# Side-chain substitutions in a minibinder against a probable chorismate pyruvate-lyase

A phenylalanine on a strand of the target, a probable chorismate pyruvate-lyase, offers its ring to several binder side chains at once. A hydrophobic helical patch and several charged residues lie nearby. The binder is a 63-residue miniprotein with two helices. All structures and changes in binding described here are computed, and none has been checked by experiment.

Target sequence: MPLKDCDQPPELSIPPTFWYRSLVAAGLYCPEVHGPARYWLTVEGSFTRALQQKCQERFHVEILREGFSTPTPEEAKRLNLAPRQLAWVREVRLCGDGRPWVLARTVIPQTCLHGHGRRLRNLGNKPLGAYLFSSPEWQRGPLETGLCKARSNGHPRLARRSLFHRGSCALLVGEYLLPRLYQSPNRG

Starting binder: MSKKERLEKLYRLLQEAYEDQKEEFEEYKKYYKGEDREEILEWYEEQLEVRKEIIKILKELIE

Co-folded model of the target and the binder:
């Protein structure tokens, strides 16, 4: 969790999150997972494509930080990394119609960055999740549900996450949902 | 699957998550140095206590 006075806006940082292997388990602690957010928490296809379909004008990616850093202890355990082992961490805003909808965090062990994996460091403003989902060499594992410590209104309360595997390497992709994504007024 | 079997499966899932979350809390205490450290640690303690109580109630319902 970044400091309140760091060089990132506090309202758009990745929050502490309790992860669950099923939506049902998460729902015992947070019924909100069964409300309007459920659709987004359970998208089985391309999450990026689902966001693009919601956009009326433009979808774009804004990079918040990208580089080698230490994963959280839970992320390291999930990826079978040694404690404090560095990984390539990419945090972005996924934005529709000029507004952020999702904070995305990807944790990529160094073993995933060799050979064809070098592209993962050079995506620039391209959505990483869409690349992974469309690439036949990457296989997505089961979706997990996150319950977040929201720092204030507008910050993520709910998240989803999965591993993506390629041969012997695995990386972790998390999408932290801003409330505006699923609490926006609809015509229905 | 019977109601009891479904409750037992849920209990195991919650217990496993709880144990993982306790372990992450200990690592947070050890390594996290942000200005909001105390706030985050208090949140973890509160959340873990609630989860412990809910898991205890679930176990009592199974037995």

Each variant is compared with its parent, the best design up to that point. Substitutions always refer to the binder.

## 1. L14M

One would expect the L14M variant to bind far more weakly than the parent. Leu14, in helix 1, rests against the target's Ala25, Leu28 and Tyr29, whereas the methionine variant yields no reliable model of the complex. This patch may need leucine's compact, branched shape more than hydrophobicity alone.

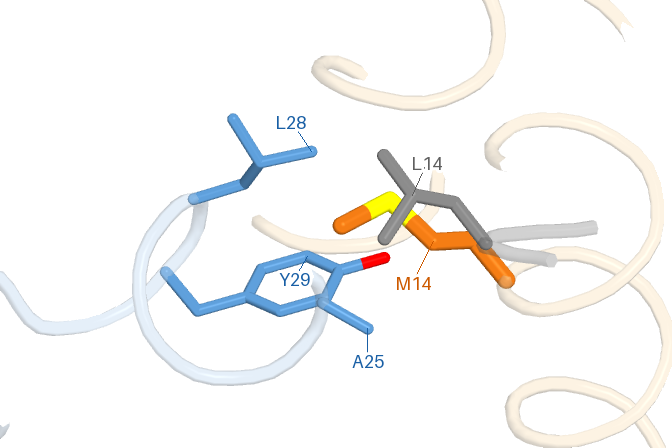
L14M beside target Ala25, Leu28 and Tyr29, with the old side chain gray, the new one orange and target residues blue. Only one of the repeated predictions is pictured each time, with dashes for its possible hydrogen bonds; the text goes by what most predictions agree on, which may be fewer bonds.

## 2. L10Q

With L10Q, the binder is predicted to grip the target much less well. Leu10, one turn earlier, covers target Ala25 and Leu28. Glutamine only grazes target Ser22, Val24 and Ala25, and binder Leu14 also loses touch with Leu28. A polar amide is probably a poor cover for this nonpolar surface.

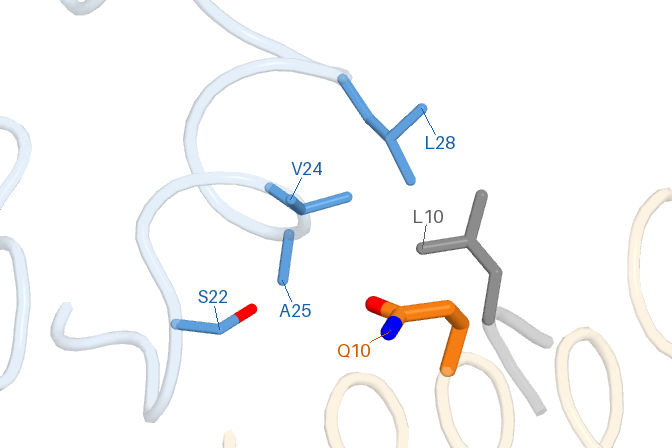
L10Q with target Ser22, Val24, Ala25 and Leu28.

## 3. Y44M

Given Y44M, predicted affinity rises sharply. Both tyrosine and methionine at this helix 2 position lie against target Phe18. Elsewhere, binder Leu13, Asp20 and Tyr28 gain contacts with target Ser22, Arg21 and Pro73, respectively, while a few others disappear. The slimmer, flexible methionine may let the helices settle better around Phe18. This variant becomes the parent.

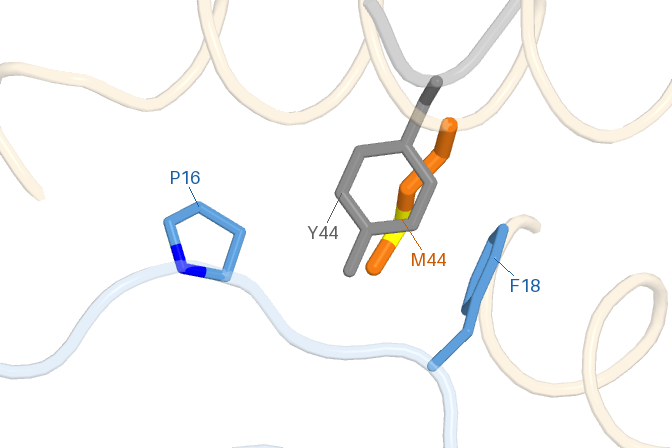
Y44M with target Pro16 and Phe18.

## 4. A17R

The A17R variant is expected to bind much more weakly. Ala17, in helix 1, sits against target Tyr20. Arginine gives up that contact and brings a positive charge close to target Arg21, which loses its salt bridge to binder Glu16. Crowding and repulsion are both plausible causes.

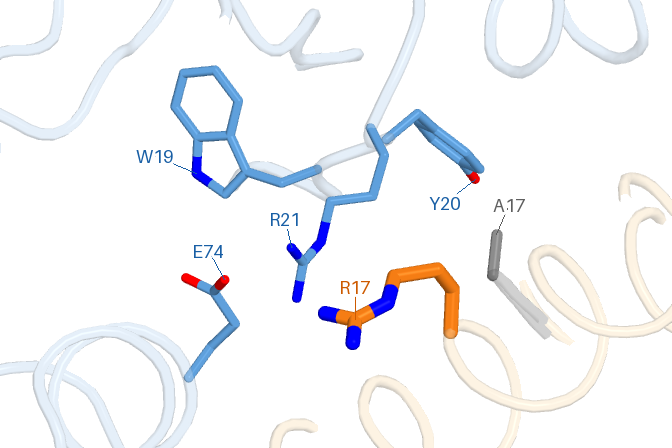
A17R with target Trp19, Tyr20, Arg21 and Glu74.

## 5. L13Y and E23D

With L13Y and E23D, both in helix 1, the modelled grip is far worse. Leu13 touches target Ser22, while tyrosine contacts target Arg21 and Ala25 and hydrogen-bonds to the Arg21 backbone. Asp23 retains the salt bridge of Glu23 to target Lys77. However, binder Leu14, Ala17 and Asp20 each lose a contact. The bulky ring may displace the helix, although the two substitutions cannot be judged separately.

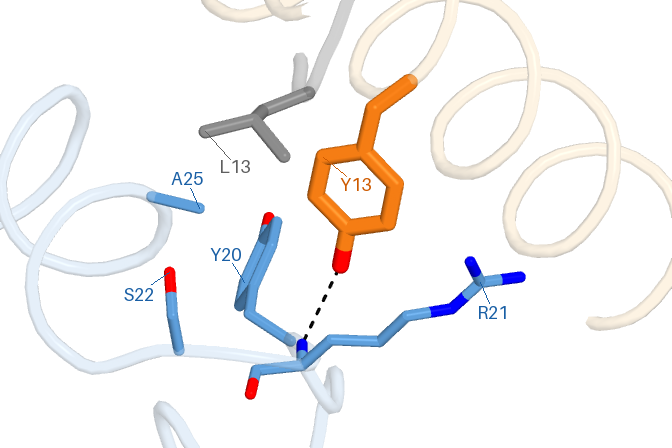
L13Y with target Tyr20, Arg21, Ser22 and Ala25.

## 6. D36E and I55L

After D36E and I55L, affinity will probably fall steeply. In the binder's loop, Glu36 pairs with target Arg151 just as Asp36 does. In helix 2, Ile55 only brushes target Tyr29, and leucine makes no lasting contact. Binder Leu13, Tyr31 and Glu39 also lose contacts, but these changes do not clearly explain so large an effect or assign it to either substitution.

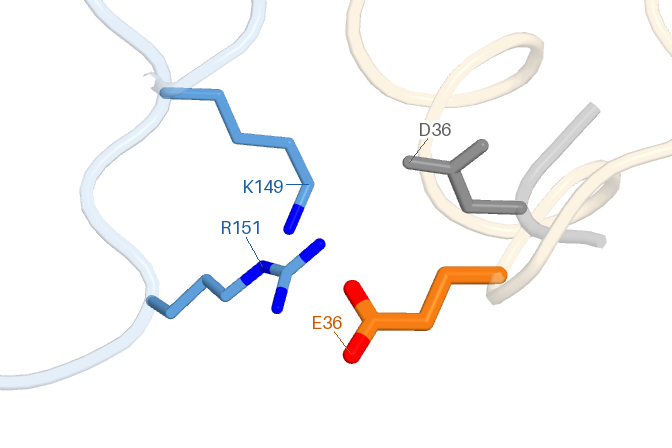
D36E with target Lys149 and Arg151.

## 7. L10V and Y32T

One would expect the variant carrying L10V and Y32T to bind far less tightly. Valine keeps the contact of Leu10 with target Leu28, but in the loop, threonine scarcely reaches target Pro73, against which Tyr32 rests. The salt bridges from binder Glu16 and Asp20 to target Arg21 also vanish. Either smaller side chain could be responsible for loosening the fit.

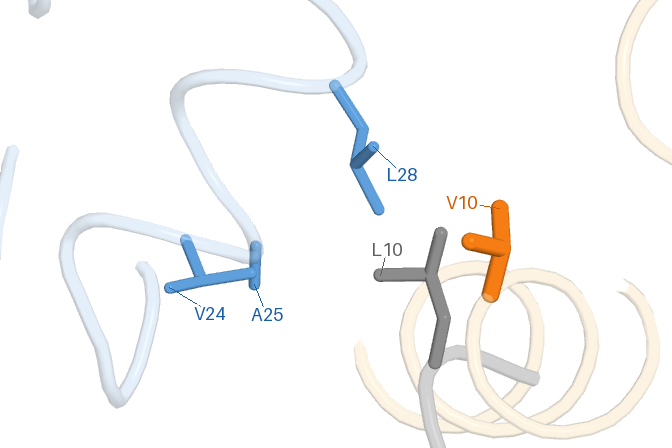
L10V with target Val24, Ala25 and Leu28.

## 8. W43Y

With W43Y, the predicted hold on the target is much poorer. Trp43, in helix 2, spans target Pro16, Thr17, Phe18 and Lys149. Tyrosine keeps these partners and adds target Cys148 and a hydrogen bond to the Leu147 backbone. Yet binder Leu10, Leu13 and Leu14 all lose contacts, suggesting that the smaller ring shifts the binder at the expense of helix 1.

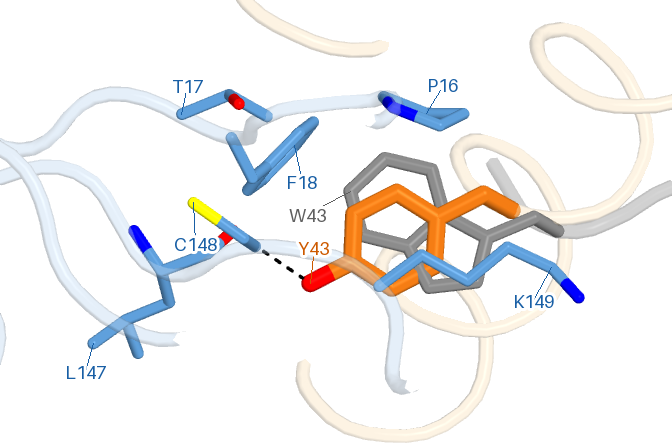
W43Y with target Pro16, Thr17, Phe18, Leu147, Cys148 and Lys149.

## 9. A17W

In the event of A17W, computed affinity drops greatly. Alanine fits against target Tyr20, but with tryptophan the binder cannot be placed with confidence. Since both a charged and a neutral large residue fare badly here, limited space is the simplest explanation.

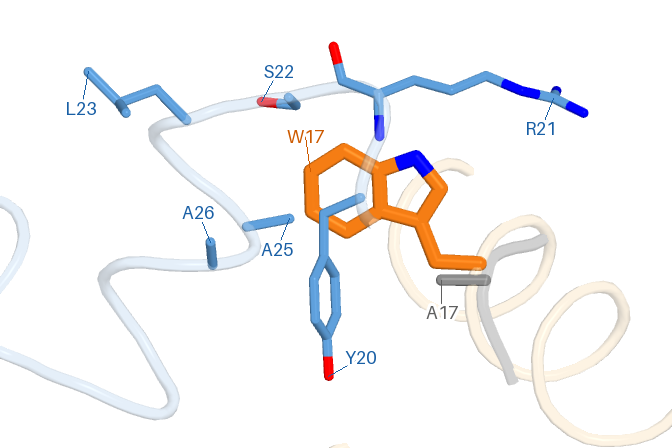
A17W, with the variant laid onto the parent's pose, beside target Tyr20, Arg21, Ser22, Leu23, Ala25 and Ala26.

## 10. R51F

The R51F variant should, by prediction, bind far more weakly. Arg51, in helix 2, hydrogen-bonds to target Tyr20 and lies against target Tyr29. The phenylalanine variant has no dependable binding pose. Its ring cannot donate that hydrogen bond and may be too rigid for the space.

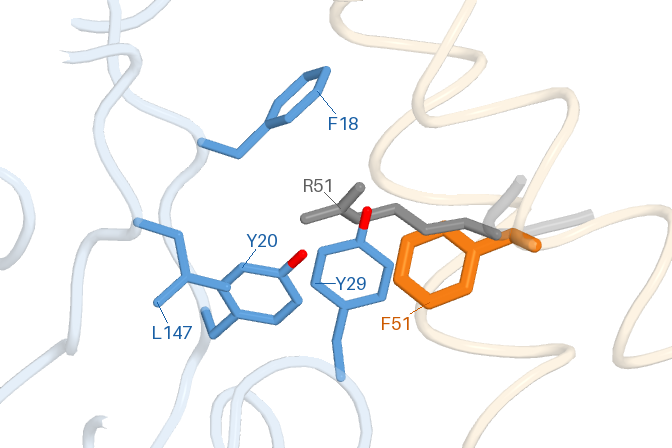
R51F with target Phe18, Tyr20, Tyr29 and Leu147.

## 11. I40A

With I40A, the binder is predicted to grip better. Alanine preserves the contact that Ile40, in helix 2, makes with target Pro16. Target Arg84 also gains a backbone hydrogen bond with binder Tyr31 and a contact with binder Lys33. Removing bulk may let the binder's loop approach more closely, and alanine also suits a helix. The new parent carries Y44M and I40A.

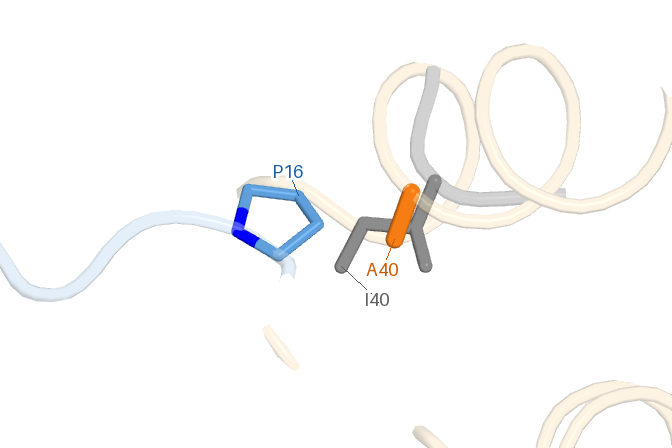
I40A with target Pro16.

## 12. E24W and E35D

Given E24W and E35D, affinity is expected to decrease greatly. Glu24, in helix 1, touches target Phe18 and Glu74, despite sharing the latter's charge, while Glu35 in the loop has no stable partner on the target. No trustworthy complex emerges for the variant. Tryptophan's bulk is the likelier cause, though it is not tested alone.

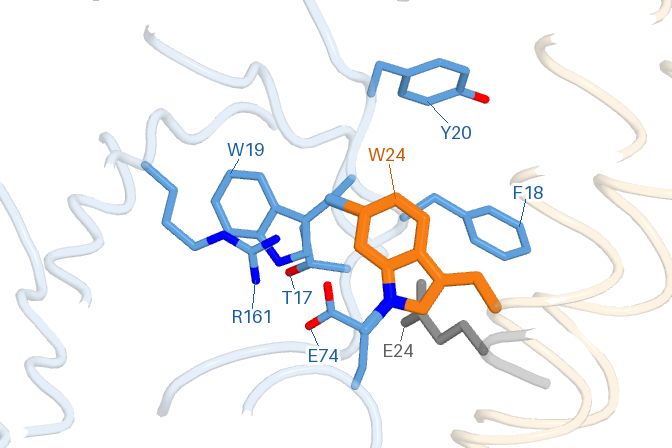
E24W with target Thr17, Phe18, Trp19, Tyr20, Glu74 and Arg161.

## 13. Q21N

One would expect the Q21N variant to bind about as tightly as the parent. Both amides, in helix 1, contact target Phe18 and Tyr20 and hydrogen-bond to the target's Trp19 backbone. Asparagine adds a hydrogen bond to Tyr20, but binder Glu39 loses its contacts with target Lys149 and Arg151. Gains and losses may cancel, and the parent keeps Gln21.

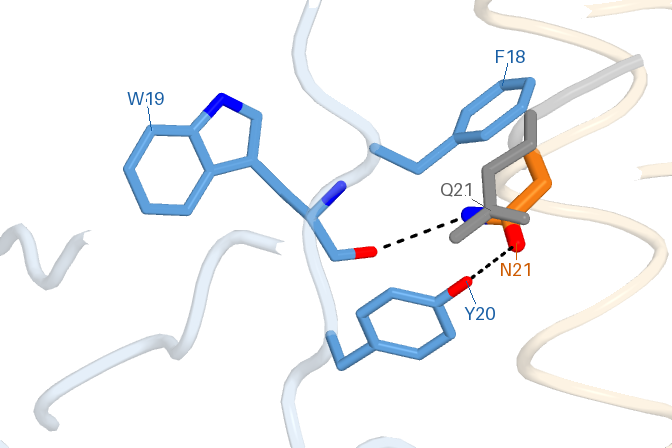
Q21N with target Phe18, Trp19 and Tyr20.

## 14. E39N

With E39N, the computed grip weakens considerably. Glu39, in helix 2, lies along target Lys149 and forms a salt bridge with target Arg151. The shorter, neutral asparagine only skims Lys149, and binder Tyr31 also lets go of target Pro83 and Arg84. This basic patch appears to favor a long acidic side chain.

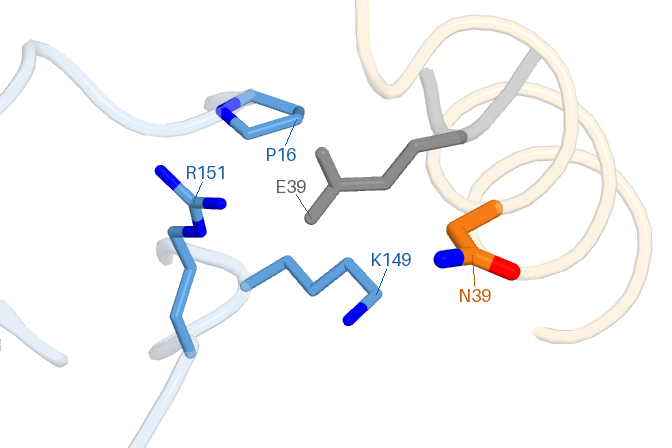
E39N with target Pro16, Lys149 and Arg151.

## 15. L13I and Q47T

After L13I and Q47T, affinity will probably increase. Leu13 touches target Ser22, whereas isoleucine meets the nonpolar Ala25 and Leu28, although binder Leu14 loses its own contact with Ala25. In helix 2, threonine stays against target Phe18, as Gln47 does. Better hydrophobic packing may account for the gain, but neither substitution can be credited alone. Both are retained.

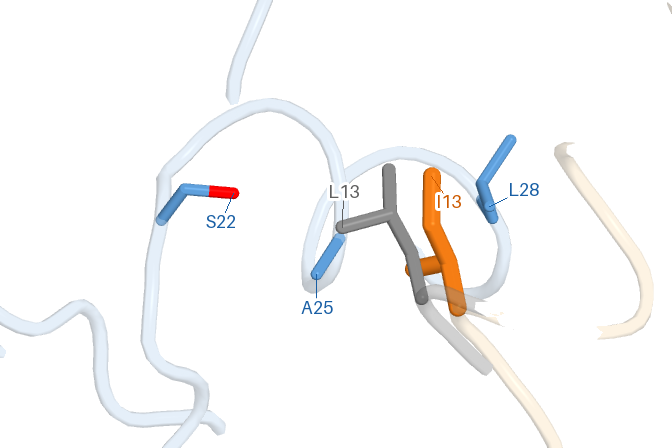
L13I with target Ser22, Ala25 and Leu28.

## What the predictions favor

The best design combines Y44M, I40A, L13I and Q47T. Its interface is modelled with confidence, and it is predicted to bind far more tightly than the starting binder.

Final binder: MSKKERLEKLYRILQEAYEDQKEEFEEYKKYYKGEDREEALEWMEETLEVRKEIIKILKELIE

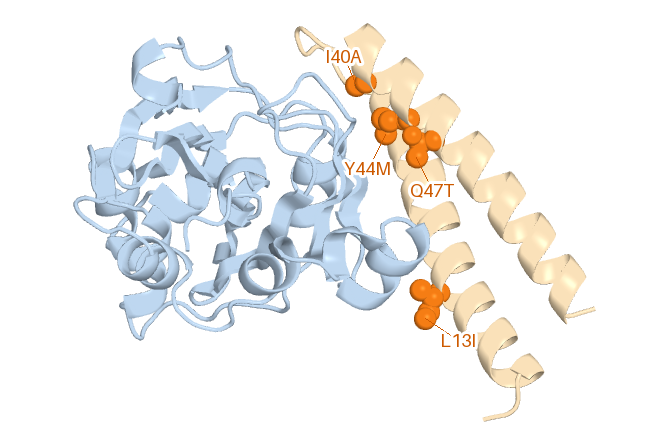
The final complex, with the target pale blue, the binder pale orange and side chains that differ from the start as orange spheres.

Around target Phe18, the predictions favor tryptophan at binder position 43 and flexible methionine at 44, accompanied by Thr47 and Leu48. Either glutamine or asparagine serves at binder position 21, bonding to the target's Trp19 backbone. Small residues suit binder positions 17 and 40, which face target Tyr20 and Pro16.

The target's Ala25, Leu28 and Tyr29 patch is best covered by branched aliphatic side chains, here Leu10, Ile13 and Leu14, with binder Arg51 hydrogen-bonding to nearby Tyr20. At the edges, binder Tyr28 and Tyr32 cover target Pro73, and acidic residues meet the target's basic ones: Glu16 and Asp20 at Arg21, Glu23 at Lys77, and Asp36 and Glu39 at the Lys149 and Arg151 patch.

The predictions argue against bulk at binder position 17 and possibly 13 and 24, a polar residue at 10, methionine at 14, tyrosine at 43, phenylalanine at 51 and loss of the acid at 39. An extra local hydrogen bond offers no predicted benefit in variants where contacts elsewhere give way.